Our target today is a TNase-like domain-containing protein from a bacterium, and the binder is an antibody Fv, with one VH and one VL chain. Everything I say about structure or binding comes from computer prediction; none of it has been measured. Residues are counted straight along each chain.

Target sequence: MIGAVIMCLVVAASDADTVRCADGRRVRLAGISALERDGSCNSRPYCPAMRHKQAQPIAARLTLGRTIAFRVVGKSYDRDVGENKALRCALVQSGAAVEWPRYMRRYRLRGCGR

Starting design: VH: QVQLQQSGSEMARPGASVKLPCKASGDTSKDQVIHWVKQRHGHGPEWIGNIAPDYGHANYAEKFKNKVTLTVDRSSRTVYMHLSRLTSEDSAVYYCTRNSSPVPLGYWGQGTSLTVSS VL: DILMTQTPLSLPVSLGDQASISCRSSQNPLDDDEPISIEWYLQRPGQSPKLLIYKVSNRDSGVPDRFSGSGSGTDFTLKISRVEAEDLGIYYCFQIGDEPLTFGGGTKLEIK

The two are predicted to dock like this:
Amino acid sequence: MIGAVIMCLVVAASDADTVRCADGRRVRLAGISALERDGSCNSRPYCPAMRHKQAQPIAARLTLGRTIAFRVVGKSYDRDVGENKALRCALVQSGAAVEWPRYMRRYRLRGCGR
Amino acid sequence: QVQLQQSGSEMARPGASVKLPCKASGDTSKDQVIHWVKQRHGHGPEWIGNIAPDYGHANYAEKFKNKVTLTVDRSSRTVYMHLSRLTSEDSAVYYCTRNSSPVPLGYWGQGTSLTVSS
Amino acid sequence: DILMTQTPLSLPVSLGDQASISCRSSQNPLDDDEPISIEWYLQRPGQSPKLLIYKVSNRDSGVPDRFSGSGSGTDFTLKISRVEAEDLGIYYCFQIGDEPLTFGGGTKLEIK
Repeated sequence: MIGAVIMCLVVAASDADTVRCADGRRVRLAGISALERDGSCNSRPYCPAMRHKQAQPIAARLTLGRTIAFRVVGKSYDRDVGENKALRCALVQSGAAVEWPRYMRRYRLRGCGR
Repeated sequence: QVQLQQSGSEMARPGASVKLPCKASGDTSKDQVIHWVKQRHGHGPEWIGNIAPDYGHANYAEKFKNKVTLTVDRSSRTVYMHLSRLTSEDSAVYYCTRNSSPVPLGYWGQGTSLTVSS
Repeated sequence: DILMTQTPLSLPVSLGDQASISCRSSQNPLDDDEPISIEWYLQRPGQSPKLLIYKVSNRDSGVPDRFSGSGSGTDFTLKISRVEAEDLGIYYCFQIGDEPLTFGGGTKLEIK
């Protein structure tokens, strides 16, 4: 439901831009992109240098077992697209993900202020 | 058919440490979080914290950060709650729980009764 | 921390009565339109808590339809339309909207 805030108790963080909630939802983090397992980048030319093997543990530390509020801003296949500025900015500042300008604009997200 | 096996009773002296097991069986899914809940006799339950066993990552309520450590032995599929510097205030039943879709505390063990006495 | 306050602390009933238990959170961590994850548990003597209701109003599998949950914002209610002997025990509400996750203080449903 676009516009709603959902509470996600994170039970899985298999990559740096998607989490799975205890209620079965999958949430894609809004406005950012992380490298795929094979190193591919869907957000060219805006790609993080950090490989999946390094990025995933950072995201897991920030999310696993936590209850995180996400504002639903869209849908991507079987995932809700969820915004949480503190989490987004923590991932960007760590280098695990980059902001994706097309989607930052589309969802009217404020940058992380550096 | 998830079942969470806990020891029934544990005894300890003040100042000691204890290690309480929680073993999941009948579970084929990955991506799980084990929570621990303390309940003193005559009181309501308190959430202690949780651990994601596949990742080894734990979170703690602030009240319990200096009392509790959660660990996992992945080979035996057993989560352990370590309690240190025991006092009579630690005498309680300790439950382990696991998420089920759609709830975080969907499966409950029968609890371990810890008695701390001199 | 979110404080969960239950009323009444004790609720004496006769079998067949309707029972109503209230739970109030000290904060609303969510947008008013999103279902807060409030859960209700029954604990019978000597047993672990058993889930009855999740996400405010959804009955867990196997829970009789005489149990219903409702509410929004900071005020939540569990109702039992016709109390049966197996329903006696202590009821707890539980929130997962913010850490630490917290239970209410309990409501004892008892005869008379």

This is our first incumbent, and VH does most of the touching. In its first loop, VH Asp31 forms a salt bridge with target Arg20 and packs against Val11 and Ala12. In the second, the side chains of Asn50, Tyr55 and Asn59 hydrogen-bond to the target's backbone at Gly65, Ala13 and Leu64. In the third, Asn99 rests on Ala22 and Pro104 on Leu9. VL adds Leu30 against target Met7, and Glu99, salt-bridged to Arg66. VL Lys55 sits near target Arg25, a like charge.

So what happens when we change it?

## Mutant 1: VH Asn50→Ser

Asn50 sits in the second VH loop, packing on target Gly65 and hydrogen-bonding to its backbone. Serine is also polar, but shorter. With this substitution, predicted affinity decreases greatly, and the incumbent stays. The model finds no placement it trusts, so there are no new contacts to read. Perhaps serine is too short to replace what asparagine does.

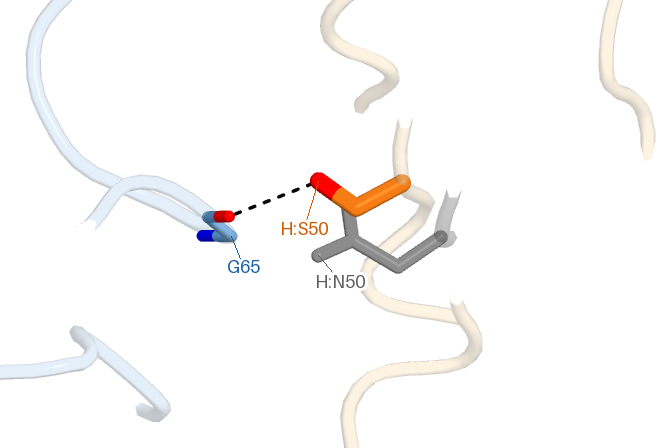
VH Asn50→Ser beside target Gly65, with the old side chain in gray, the new one in orange and the target in blue. Throughout, dashed lines are the polar contacts of just the one model drawn; a bond that most other predictions lack is treated as absent in the text.

## Mutant 2: VH Asn50→Arg

Same position, same lost contacts with Gly65, but now the side chain is long and positively charged. Again there is a large decrease in predicted affinity, and again no reliable placement. The incumbent holds. Arginine's size, and its charge in a neighborhood that includes target Arg66, may both be unwelcome.

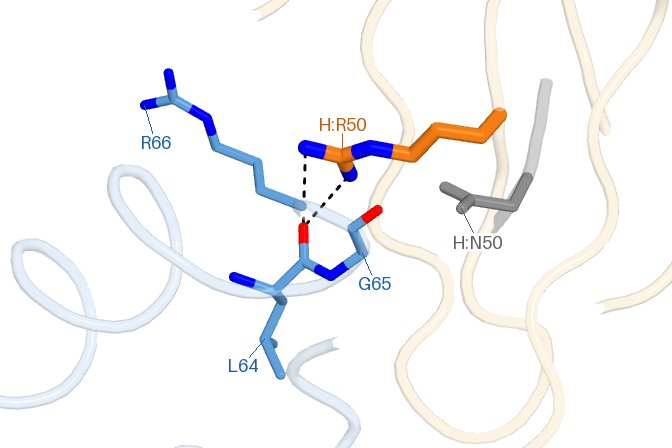
VH Asn50→Arg, with target residues Leu64, Gly65 and Arg66.

## Mutant 3: VH Pro104→Thr with VL Glu99→Leu

Two substitutions arrive together. VH Pro104 packs on target Leu9, while VL Glu99 packs on Arg66 and makes a salt bridge with it. Would you give up that salt bridge? Predicted affinity increases greatly, and both changes carry forward in a new incumbent.

The pose shifts. Thr104 has no steady contact, and Leu99 still packs on Arg66. VH Pro102 now packs on target Met7 and Leu9, and VH Val33 moves from Val11 to Leu9. The added nonpolar contact may outweigh the lost charge pair, but we can't divide the credit between the two changes.

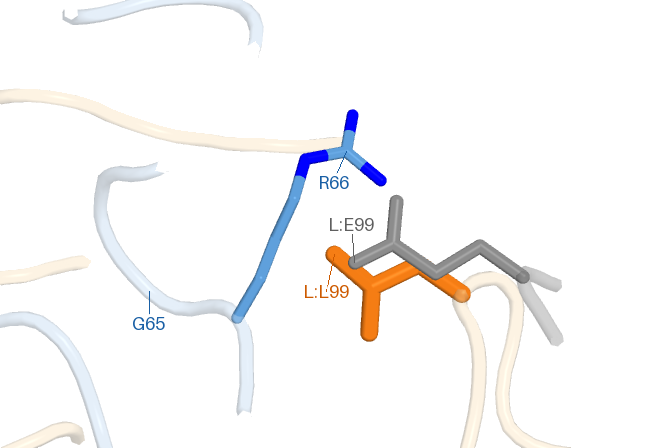
VL Glu99→Leu near target Gly65 and Arg66, with the old binder laid onto the new pose.

## Mutant 4: VH His57→Val with VH Ser101→Tyr

His57 packs on target Leu64. Ser101, in the third VH loop, touches nothing steadily. Put both substitutions in, and predicted affinity decreases greatly; the incumbent is unchanged. No trustworthy pose emerges, so the contacts can't tell us why, or which change matters.

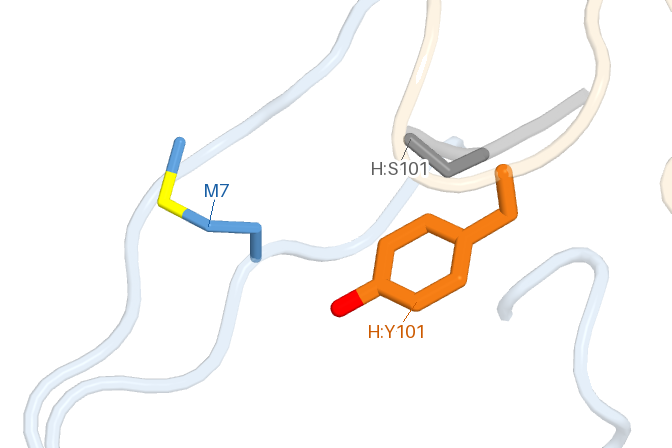
VH Ser101→Tyr near target Met7, with the mutant laid onto the earlier design's pose.

## Mutant 5: VH Tyr55→Phe with VH His57→Val

Tyr55 packs on target Ala12 and Leu64, and its side chain hydrogen-bonds to the backbone of Ser14. His57 again starts on Leu64. The result is another large decrease in predicted affinity, without a dependable pose, and the incumbent remains. Phenylalanine keeps the aromatic ring but lacks the hydroxyl, so losing that hydrogen bond may contribute. The valine could matter too.

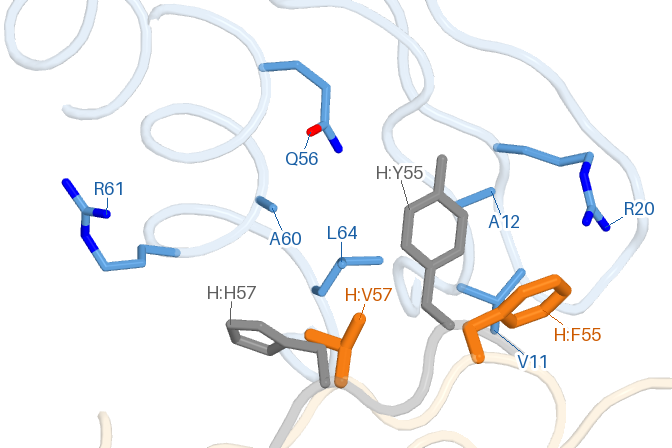
VH Tyr55→Phe and His57→Val, laid onto the earlier design's pose, among target residues including Ala12, Arg61 and Leu64.

## Mutant 6: VH Asn59→Ala

Here is a single substitution. Asn59's side chain hydrogen-bonds to the backbone of target Leu64. Once it becomes alanine, predicted affinity decreases greatly and the incumbent stays put. The model no longer commits to a pose. Alanine's side chain can't hydrogen-bond, which is a plausible reason.

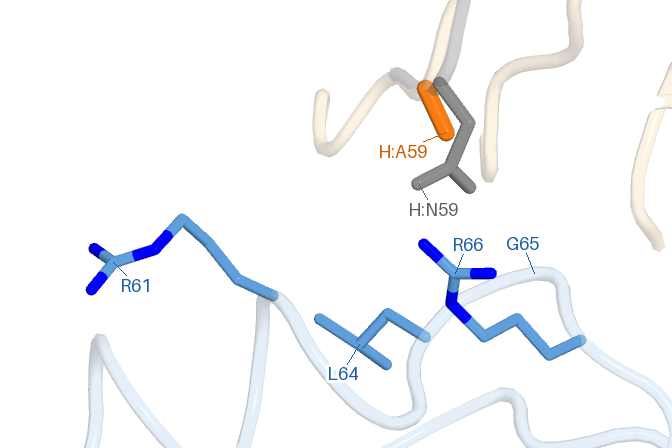
VH Asn59→Ala, laid onto the earlier design's pose, near target Arg61, Leu64, Gly65 and Arg66.

## Mutant 7: VH Asp31→Asn with VL Leu99→Asp

VH Asp31 packs on target Val11 and Ala22 and holds a salt bridge with Arg20. VL Leu99 packs on Arg66. Change both, and we see predicted affinity decrease by a large margin, so neither is kept.

The pose shifts. Asn31 packs on Val11 and Ala12 without the salt bridge, and Asp99 makes only slight contact around Arg66. VH Pro102 loses Met7, Leu9 and its own backbone hydrogen bond to Thr67. Asparagine is uncharged, so it can't pair with Arg20 as aspartate does; how much of the loss that explains is open.

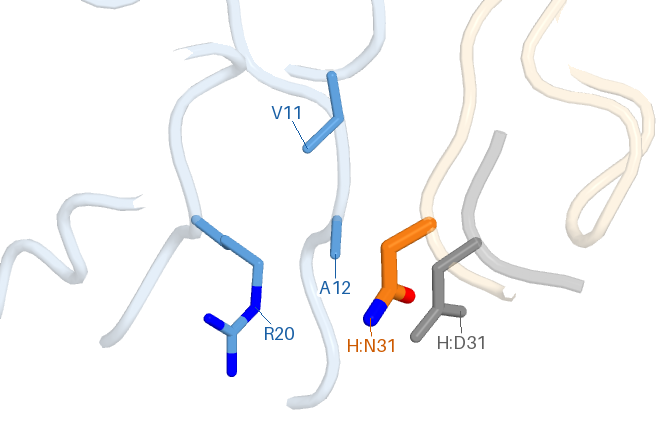
VH Asp31→Asn near target Val11, Ala12 and Arg20, with the old binder laid onto the new pose.

## Mutant 8: VL Asp32→Gly

We move to the first VL loop, where Asp32 has no steady target contact. Predicted affinity increases plainly, and Gly32 joins the incumbent. Yet glycine touches nothing steadily either, so the contacts don't explain the gain.

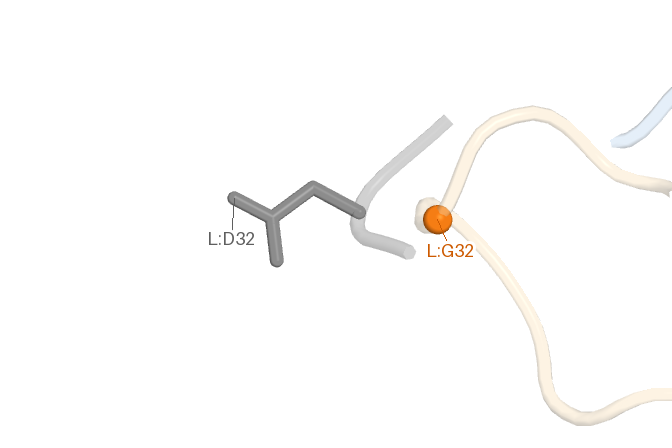
VL Asp32→Gly, with no target residue close enough to be drawn.

## Mutant 9: VL Asp98→Ser with VL Leu99→Ser

Asp98 only grazes target Arg66, whereas Leu99 packs on it. With serine at both positions, there is a large decrease in predicted affinity, and the incumbent survives. Neither serine makes steady contact. The pose shifts, and VH Pro102 trades Leu9 for Asp23. Serine is smaller and more polar than leucine, so lost packing at position 99 is a fair guess, though the two changes remain tangled.

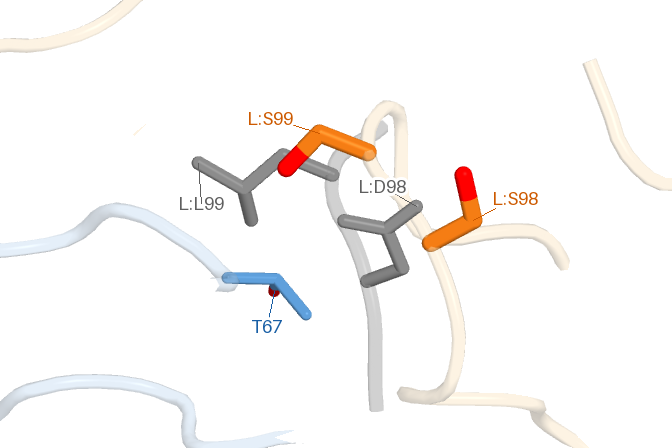
VL Asp98→Ser and Leu99→Ser near target Thr67, with the old binder laid onto the new pose.

## Mutant 10: VH Asn99→Ser

Asn99, in the third VH loop, packs on target Leu9. Substitute serine, and predicted affinity decreases plainly, though not drastically. The incumbent stands. Ser99 just brushes Val11, while Pro102 leaves Met7 and Leu9 for Asp23. The smaller side chain probably fills this spot less well.

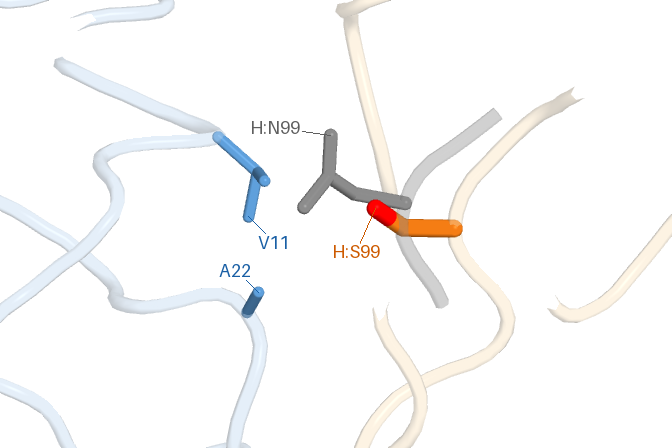
VH Asn99→Ser near target Val11 and Ala22, with the old binder laid onto the new pose.

## Mutant 11: VL Asp31→Val with VL Asp33→Asn

Back in the first VL loop, neither aspartate has a steady target contact. Together, the substitutions bring a plain increase in predicted affinity, and both enter the incumbent. Val31 now packs on target Met7; Asn33 still touches nothing steadily. A nonpolar side chain suits methionine, so valine may be helping, but asparagine's share is unknown.

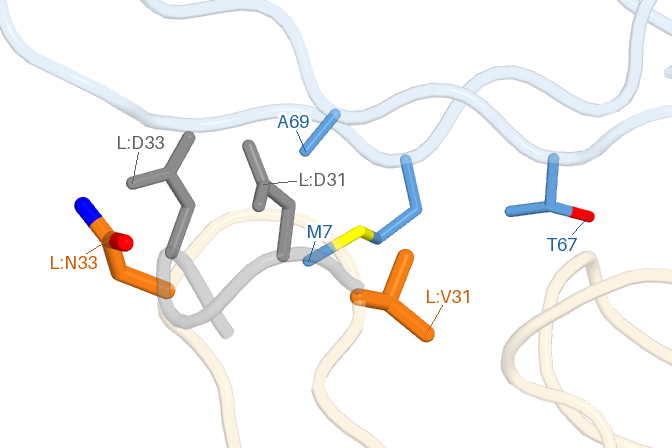
VL Asp31→Val and Asp33→Asn near target Met7, Thr67 and Ala69, with the old binder laid onto the new pose.

## Mutant 12: VH Ser101→Tyr

We've met this substitution before, in company. Now it stands alone, replacing a serine without steady contacts. Predicted affinity decreases greatly, and the incumbent stays. Tyr101 does find partners, packing on target Ala22 and Asp23. But Pro102 loses Met7 and Leu9, and VH Asp54 loses a salt bridge with Arg20. Tyrosine's bulk may be displacing better contacts.

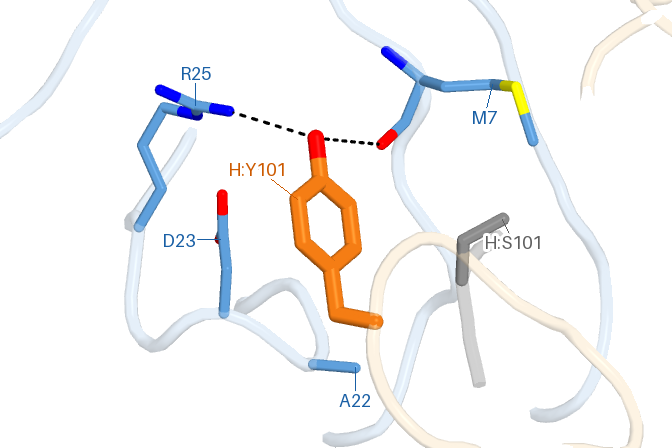
VH Ser101→Tyr near target Met7, Ala22, Asp23 and Arg25.

## Mutant 13: VH Asn50→Leu with VH Asn59→Glu

Both asparagines use their side chains to hydrogen-bond to target backbone, Asn50 at Gly65 and Asn59 at Leu64. After the double substitution, predicted affinity decreases greatly; nothing carries forward. Leu50 still packs on Gly65, and Glu59 skims Arg61 and Leu64, but both hydrogen bonds are gone. Leucine's side chain can't form one, which may be part of the cost.

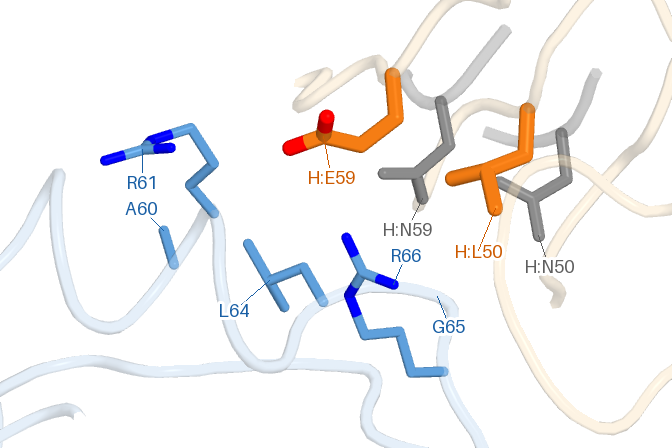
VH Asn50→Leu and Asn59→Glu, with target Ala60, Arg61, Leu64, Gly65 and Arg66.

## Mutant 14: VH Tyr55→Phe with VH Asn99→Ser

In the incumbent, Tyr55 packs on target Ala12 and Leu64, and Asn99 on Leu9. Make both changes, and the decrease in predicted affinity is large. Phe55 merely brushes Ala13 and Gln56, and Ser99 only skims Leu9. Asp54's salt bridge with Arg20 disappears, as does Pro102's packing on Leu9. Weaker packing at both sites likely contributes, in proportions we can't assign.

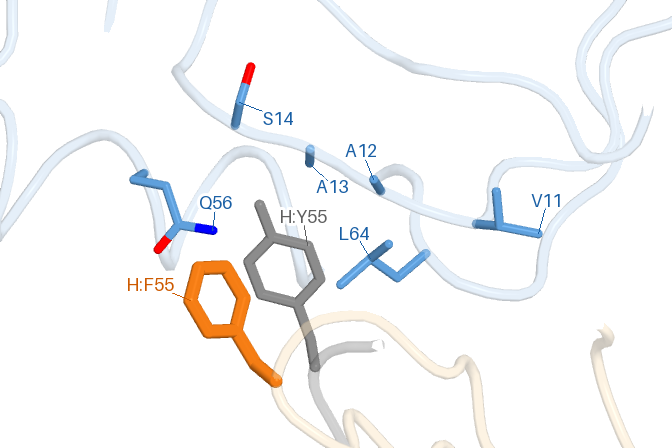
VH Tyr55→Phe near target residues including Ala12, Ala13, Gln56 and Leu64.

## The design we end with

The incumbent from mutant 11 is the overall best, with a large increase in predicted affinity over the start. It carries VH Pro104→Thr and VL Asp31→Val, Asp32→Gly, Asp33→Asn and Glu99→Leu.

Final design: VH: QVQLQQSGSEMARPGASVKLPCKASGDTSKDQVIHWVKQRHGHGPEWIGNIAPDYGHANYAEKFKNKVTLTVDRSSRTVYMHLSRLTSEDSAVYYCTRNSSPVTLGYWGQGTSLTVSS VL: DILMTQTPLSLPVSLGDQASISCRSSQNPLVGNEPISIEWYLQRPGQSPKLLIYKVSNRDSGVPDRFSGSGSGTDFTLKISRVEAEDLGIYYCFQIGDLPLTFGGGTKLEIK

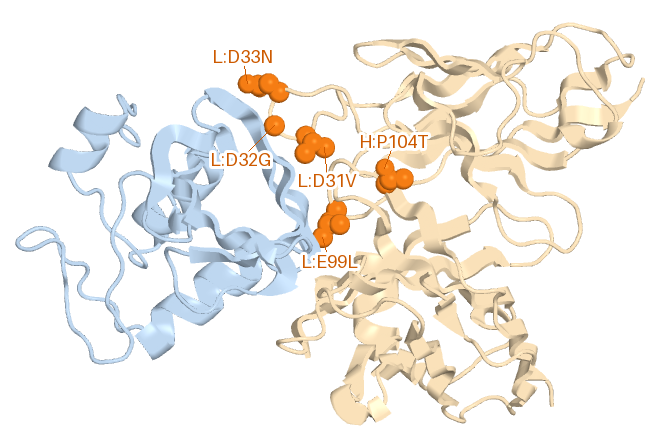
The whole final complex, with the target in pale blue, the binder in pale orange and the side chains that differ from the start as orange spheres.

## What this target wants from a binder

The predictions favor a VH that pairs polar side chains with the target's backbone. Asn50 and Asn59 serve Gly65 and Leu64, and every replacement tried at either position fares far worse. VH Asp31 and Asp54 offer negative charge to Arg20, though losing Asp31's charge was tested only alongside another change. Tyr55 looks worth keeping, again from paired tests only.

Around Met7 and Leu9, the predictions favor compact, mostly nonpolar contact: VH Val33 and Pro102, with VL Val31 alongside. VH Asn99 beats serine there, and VH Ser101 should not become tyrosine.

At VL position 99, leucine against Arg66 appears in the best design, while aspartate and serine appear only in losing pairs. So an arginine on the target needn't call for an acid opposite. And in the first VL loop, fewer aspartates go with better predictions, for reasons the contacts only partly show.